User: The target is precorrin-6A synthase (deacetylating) from Actinomycetes.

Target sequence: MIEPVEVRVVGFGMGPQHVTPEAAGALAGCDYALAVSKRDDDPLLAVRRAVCEAHGVELVVVPDPERDRSPGLDRAGYEGAVADWYAARLAAYRSVLTERGGVCAFLVWGDPSLYDGTIRIVRDLAVPYDVLPGISAPQMLAARHGIVLHDVGQPVHVTTARRLRADVAAGQRNVVVMLTGGVDLEGFEDWTIWWGANLGGAGERLVSGLVRDVVEDIGAARVAAKAEAGWVMDLFLLRAPVDGSDGSDGGDGGDAEGSDDGAA

Starting nanobody: EVQLVESGGGLVQAGGSLRLSCAASGSISNVKGMGWYRQAPGKQRVVVASIDSDGETAYSNSVKGRFTISRDNAKNTVYLQMNSLKPEDTAVYYCWLQKGILKVYWGQGTQVTVSS

Here is the predicted structure of the unmutated complex.
Amino acid sequence: MIEPVEVRVVGFGMGPQHVTPEAAGALAGCDYALAVSKRDDDPLLAVRRAVCEAHGVELVVVPDPERDRSPGLDRAGYEGAVADWYAARLAAYRSVLTERGGVCAFLVWGDPSLYDGTIRIVRDLAVPYDVLPGISAPQMLAARHGIVLHDVGQPVHVTTARRLRADVAAGQRNVVVMLTGGVDLEGFEDWTIWWGANLGGAGERLVSGLVRDVVEDIGAARVAAKAEAGWVMDLFLLRAPVDGSDGSDGGDGGDAEGSDDGAA
Amino acid sequence: EVQLVESGGGLVQAGGSLRLSCAASGSISNVKGMGWYRQAPGKQRVVVASIDSDGETAYSNSVKGRFTISRDNAKNTVYLQMNSLKPEDTAVYYCWLQKGILKVYWGQGTQVTVSS
């Protein structure tokens, strides 16, 4: 008798060293984990495999369905190809889950809440599920550079490279940029950047400074990270220059005395 | 402690309709989701439908377009409206409720039989 399917969406941070005790407890109750891969030598699959080995969980690998990427697709054809690909991927997951049953882990790089599609897929499977958080790439970025993502009392905006320029045009001045696909920082020469790649893993690289001073270093470091690890995942915090003429001087009394540990 | 009681099952002709109910009682705070699985004779228990705490629904491919899951929060009850029933829908239907971290409760099931 195959047990009914239940799913645990588990954020594992940047690798096995980041699996929290709560996530480890959730993994201990899983019968297997499921991942998709386009090919057998997928280096990102290797990280998931290491997590599974460290926690004694069988990893089931399913081939990722091909998506129609034909040149010349119009908007409707592109959207149809994405929908077909999603449906095929969902069907592949259902097939494994139906065959095996039991408690299945979905392993998510970093944390499931940040630009990840796993929760959406699991909701569409109509199964009971839980989400276990992980250390996110923005948290790792801040820790590695020894910074706080925001100044005291100021917001931080999490966005993507695709949206960066629109968000800055709309007034955002302190942005974490994910899903970079490479760095195009034209127009940001006077901004400060804290950049990181492959945080916590093979090929880890860090660069920070004024964009005009470090943009070439970032490009070189990104190439080096990919050469060392076989893959690259990078992100950065980008912060506008301080304008002393508008009274946003960091030396005024805007920082409340006796504020809790949130001022750190 | 949560108790789930299903009702509304029975015998129906193909093409007919049934509405299943599942009433939850006991410690029902922090409900993350509710749903239905079914088990046909000699088969495993499989997904039918779910409804999350924010009201979003999901369905298996075999029932999508024919079945509708809904919830009455005031009564702590989930419903499954089953239309255009087919003989392959014959199964014991189980309600489930997920509450808190890693805790799923199951009902005892209600039989649905669809005659050709």
């Amino acid at each position: 008798m195959i047990e009914p399917v239940e799913v645990r969406v588990v954020g594992f941070g940047m690798g096995p060293q980041h699996v929290t005790p709560e996530a480890a407890g959730a993994l201990a109750g899983c019968d297997y984990a499921l991942a998709v891969s386009k090919r057998d030598d997928d280096p990102l699959l290797a990280v998931r495999r290491a997590v599974c080995e460290a926690h004694g969980v069988e990893l089931v690998v399913v081939p990722d369905p091909e998506r129609d990427r034909s040149p010349g697709l119009d908007r409707a054809g592109y959207e149809g190809a994405v929908a077909d690909w999603y449906a095929a991927r969902l069907a592949a997951y259902r097939s494994v889950l139906t065959e095996r049953g039991g408690v299945c882990a979905f392993l998510v790089w970093g944390d499931p809440s940040l630009y990840d599609g796993t929760i959406r897929i699991v909701r569409d499977l109509a199964v009971p599920y839980d989400v276990l958080p992980g250390i996110s790439a923005p948290q790792m970025l801040a820790a590695r550079h020894g910074i706080v993502l925001h100044d005291v009392g100021q917001p931080v905006h999490v966005t993507t490279a695709r949206r960066l320029r629109a968000d800055v045009a709309a007034g955002q001045r302190n942005v974490v940029v994910m899903l970079t696909g490479g760095v195009d920082l034209e127009g940001f020469e006077d901004w400060t950047i804290w950049w990181g790649a492959n945080l916590g893993g093979a090929g880890e690289r860090l660069v920070s400074g004024l964009v005009r001073d470090v943009v070439e270093d970032i490009g070189a470091a990104r190439v080096a990270a990919k050469a060392e690890a076989g893959w690259v995942m990078d992100l950065f915090l980008l912060r506008a220059p301080v304008d002393g003429s508008d009274g946003s001087d960091g030396g005024d009394g805007g920082d409340a005395e006796g504020s809790d540990d949130g001022a750190a | 402690e949560v108790q789930l009681v299903e009702s509304g099952g029975g015998l129906v002709q193909a093409g007919g309709s049934l509405r299943l109910s599942c009433a939850a009682s006991g410690s029902i705070s922090n409900v993350k989701g509710m749903g239905w699985y079914r088990q046909a004779p000699g088969k495993q228990r499989v997904v039918v439908a779910s409804i999350d705490s924010d009201g979003e629904t999901a369905y298996s491919n075999s029932v999508k377009g024919r079945f509708t899951i809904s919830r009455d929060n005031a009564k702590n009850t989930v419903y499954l409206q089953m239309n255009s029933l087919k003989p392959e829908d014959t199964a014991v239907y189980y309600c489930w409720l997920q509450k808190g971290i890693l805790k799923v409760y199951w009902g005892q099931g209600t039989q649905v039989t669809v005659s050709s």

Reply: All structures and outcomes here come from computational prediction, not from an assay.

User: The first round is L102→G, numbering sequentially along each chain. This CDR3 leucine touches target R8, A26 and D130. Should the variant bind worse than the starting design?

Reply: No, it is predicted to bind better and becomes the working design. Glycine gives up that packing but keeps a backbone hydrogen bond to D130, while binder I101 gains contact with target D130 and L132. Removing the side chain may let its neighbour settle closer.

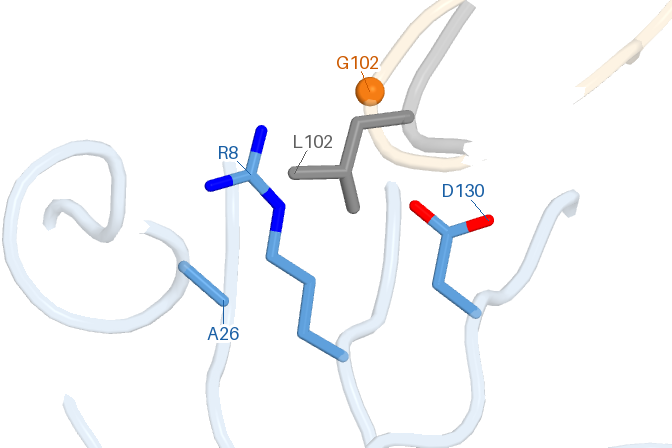
L102→G, with the old side chain gray, the new residue orange and target R8, A26 and D130 blue. The close-ups each come from a single predicted structure, whose polar contacts are dashed; a bond that most other predictions lack is treated as absent in the text.

User: CDR3's Q98 lies against target P128 and Y129, hydrogen-bonding to the Y129 backbone and to D130. Up, down or flat: binding after Q98→R?

Reply: Far down, in the prediction, so Q98 stays. Arginine keeps the packing and the bond to Y129 and forms a salt bridge with D130. These favorable-looking contacts do not explain the drop.

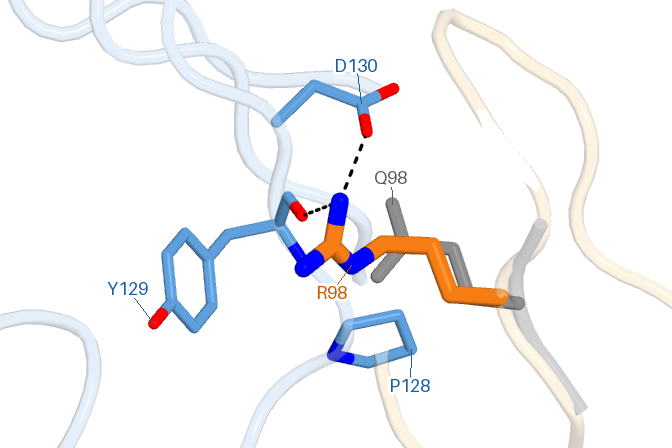
Q98→R beside target P128, Y129 and D130.

User: Consider W96→L with I101→N, both in CDR3. W96 rests on target V127 and P128, and I101 on target E22, D130 and L132. Does the pair raise, lower or preserve binding?

Reply: It lowers predicted binding sharply and is dropped. No reliable bound arrangement emerges. Both mutations remove nonpolar surface, a plausible cause, but their effects cannot be separated.

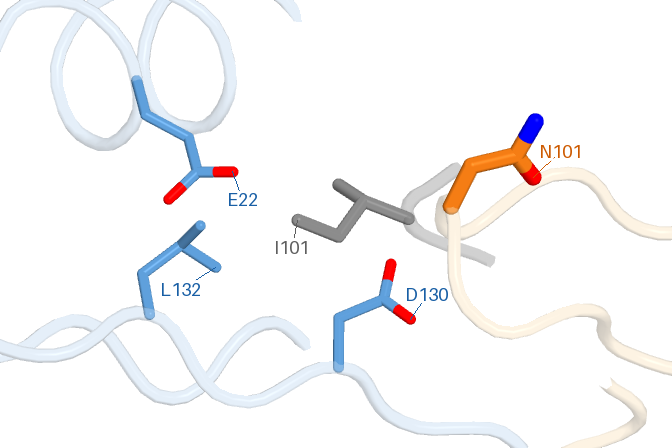
I101→N overlaid on the earlier design's pose, with target E22, D130 and L132.

User: This round pairs Y59→G, at a CDR2 residue grazing target R94 and A126, with Q98→F, replacing the glutamine bonded to target Y129 and D130. Is it better, worse or the same as the working design?

Reply: Worse, as modelled, so neither is kept. G59 remains marginal, and F98 lies against target E6, P128, Y129 and D130 without glutamine's hydrogen bonds. Among other shifts, binder G102's backbone bond moves from D130 to E6, and binder Y37 and D52 lose packing against target P128 and R123, respectively. Lost polar bonds may matter, but so may a looser CDR2 backbone.

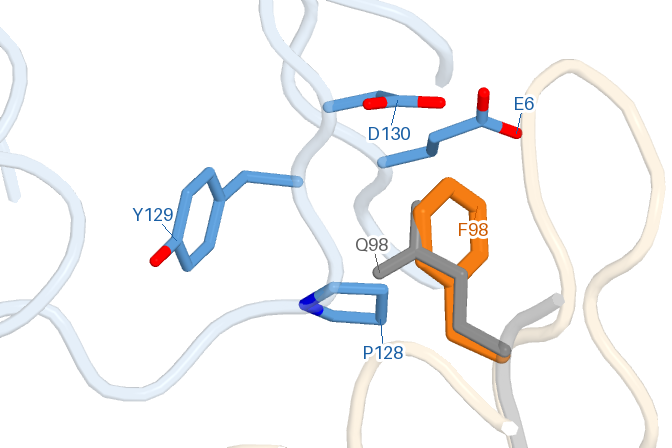
Q98→F among target E6, P128, Y129 and D130.

User: V104 in CDR3 touches target E6 and P128. Does V104→M lose or gain affinity?

Reply: It loses predicted affinity, so valine stays. Methionine touches only P128. The backbone bond to target D130 passes from binder G102 to I101, and binder W96 and D52 lose packing against target V127 and R123, respectively. The longer chain probably disturbs a fit that suits compact valine.

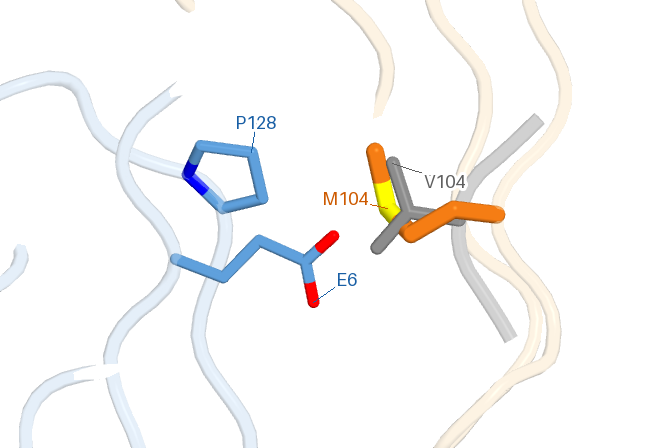
V104→M next to target E6 and P128.

User: CDR2's E56 leans on target R123, and binder I101 on target E22, D130 and L132. Is E56→S with I101→Y expected to be affinity-enhancing or affinity-reducing?

Reply: It is expected to be neither, and the working design stands. Serine hydrogen-bonds to R123, while tyrosine covers the same residues as isoleucine. Each may be an adequate substitute, or their effects may cancel.

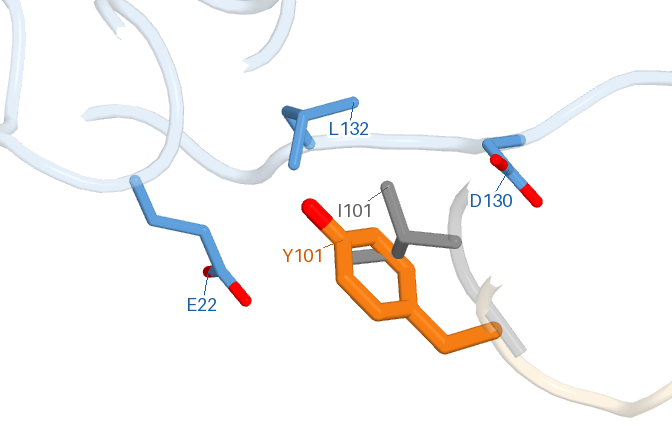
I101→Y with target E22, D130 and L132.

User: Should W96→Y alone, changing the binder's ring over target V127 and P128, bind worse than the working design?

Reply: Yes, it is predicted to be far worse, and tryptophan stays. The variant cannot be placed on the target with confidence. An aromatic ring alone seems insufficient, and this nonpolar patch may need tryptophan's broader surface.

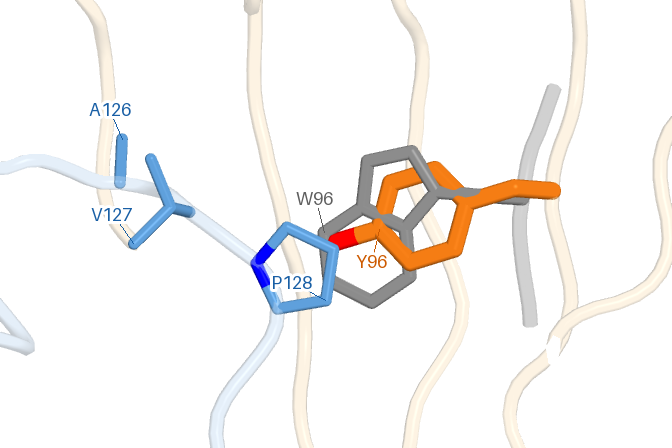
W96→Y near target A126, V127 and P128.

User: Binder Q98 still touches target P128 and bonds to Y129 and D130. Is binding up, down or flat after Q98→L?

Reply: Predicted binding goes steeply down, so leucine is rejected. There is no trustworthy complex to inspect, but leucine's side chain cannot hydrogen-bond, which probably suits it poorly to the charged D130.

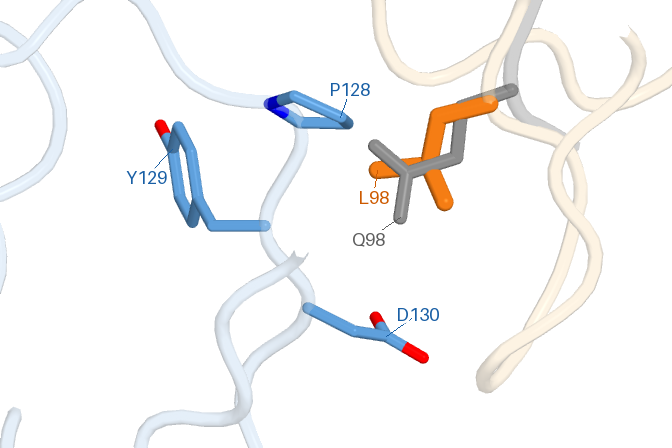
Q98→L alongside target P128, Y129 and D130.

User: Consider Q98→K, starting from those same contacts. Does it raise, lower or preserve binding?

Reply: It raises computed binding and joins G102 in the working design. Lysine trades glutamine's contacts for a salt bridge with target D130, and framework Q44 gains packing against target T98. Charge pairing probably helps, though arginine's earlier loss suggests that shape and fit matter too.

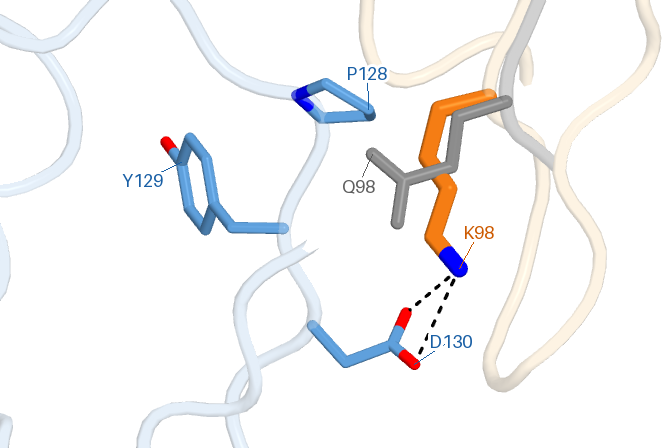
Q98→K with target P128, Y129 and D130.

User: K98→G removes the binder side chain that bridges to target D130. Is that better, worse or the same?

Reply: Much worse, by prediction, so lysine remains. No dependable binding mode appears. Losing the salt bridge and loosening CDR3 are both plausible causes.

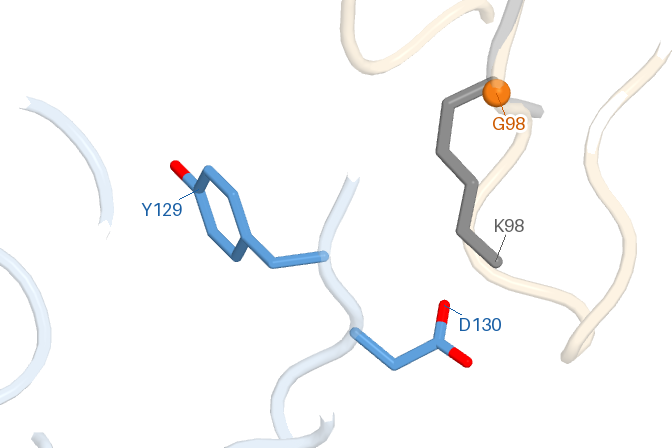
K98→G superimposed on the earlier design's pose, with target Y129 and D130.

User: A58 in CDR2 sits against target D124 and A126, while G100 in CDR3 only brushes target D130. Does A58→K with G100→H lose or gain affinity?

Reply: It loses a great deal of predicted affinity, and both mutations are discarded. The binder's placement is uncertain. Lysine might crowd alanine's small space, or histidine might strain a turn that needs glycine; this round cannot tell which.

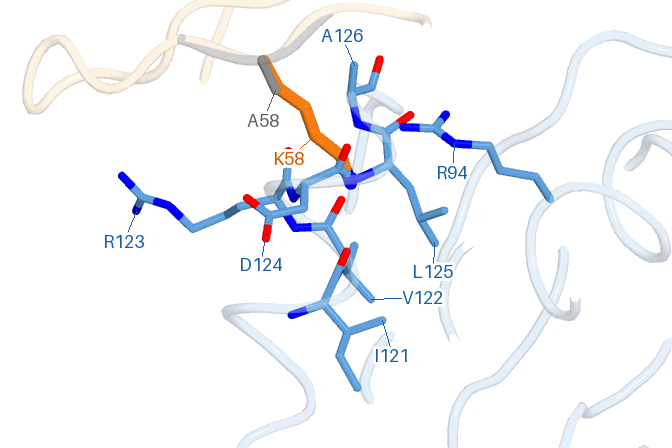
A58→K laid onto the earlier design's pose, near target R94, R123, D124 and A126.

User: Binder I101 now contacts target D130 and L132. Is I101→R expected to enhance or reduce affinity?

Reply: It is expected to reduce it greatly, so isoleucine stays. No convincing complex forms in the model, despite the acidic residues nearby. Since tyrosine is tolerated alongside E56→S, this position probably needs nonpolar packing against L132 more than a charge.

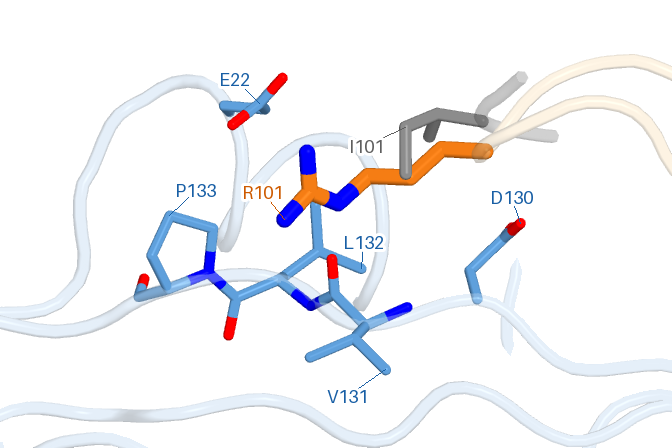
I101→R on the earlier design's pose, near target E22, D130 and L132.

User: Consider W96→M with G102→R. Binder W96 covers target V127 and P128, and G102's backbone bonds to target D130. Do they raise, lower or preserve binding?

Reply: They lower modelled binding severely, and neither is kept. The new contacts are too uncertain to read. The loss fits the other W96 replacements, though restoring bulk at 102 could also contribute.

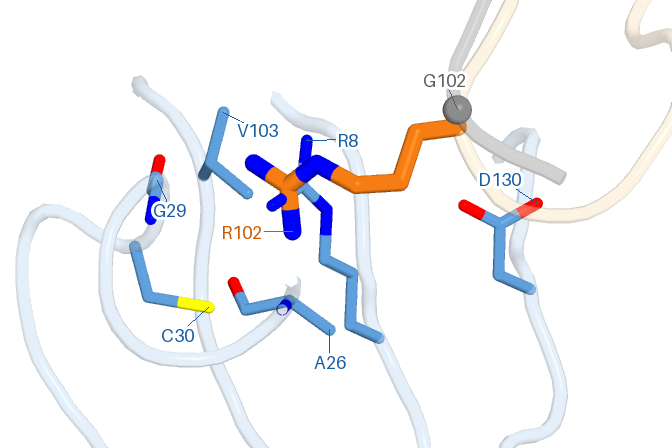
G102→R overlaid on the earlier design's pose, near target R8, A26 and D130.

User: CDR2's D52 packs against target R123 and forms a salt bridge with it, while binder K98 pairs with target D130. Should D52→Q with K98→R bind worse than the working design?

Reply: No, it is predicted to bind better, and both are kept. Q52 loses the salt bridge but touches target R123 and Y129. R98 bridges to both target E6 and D130 and lies against Y129, while binder I101 regains target E22.

This variant differs from the earlier, much poorer Q98→R variant only at 52, so Q52 makes the difference when arginine is present. Perhaps it helps R98 reach both acids. Its effect alongside lysine is untested.

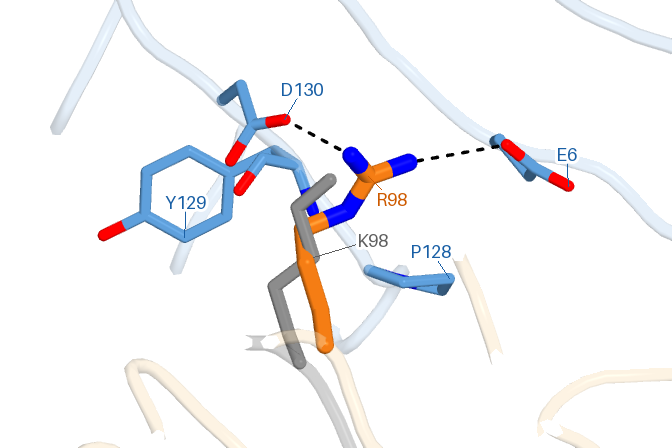
K98→R among target E6, P128, Y129 and D130.

User: Which design comes out best overall?

Reply: The one carrying D52→Q, Q98→R and L102→G. It is predicted to bind far better than the start, with a confidently modelled interface.

Final sequence: EVQLVESGGGLVQAGGSLRLSCAASGSISNVKGMGWYRQAPGKQRVVVASIQSDGETAYSNSVKGRFTISRDNAKNTVYLQMNSLKPEDTAVYYCWLRKGIGKVYWGQGTQVTVSS

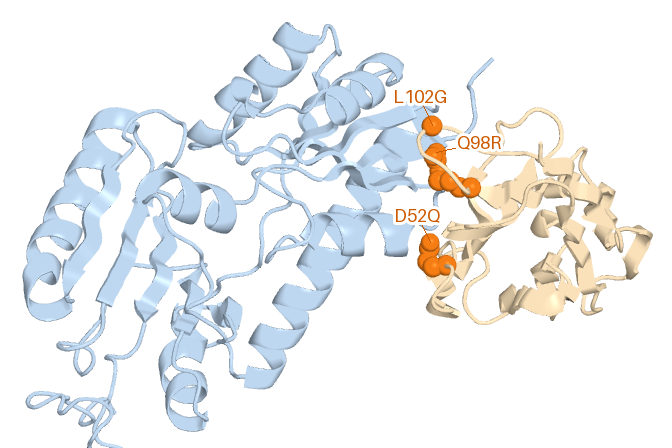
The whole final complex, with the target pale blue, the binder pale orange and side chains that differ from the start as orange spheres.

User: What does this target want from a binder?

Reply: The predictions favor a CDR3 fitted to the target stretch from V127 to L132: tryptophan at 96, compact valine at 104, a sizeable uncharged residue at 101 and glycine at 102. At binder position 98 they favor a positive charge facing target D130, either lysine or, together with Q52, arginine.

In the final model, binder D54 and E56 pair with target R123, and A58 sits against target D124 and A126. Framework Y37, R45 and W106 surround target P4, though no mutation tests them.

The predictions argue against replacing W96, putting leucine or glycine at 98, combining R98 with D52, or placing arginine at 101 or methionine at 104. They favor a complementary charge only where the surrounding residues appear to accommodate it.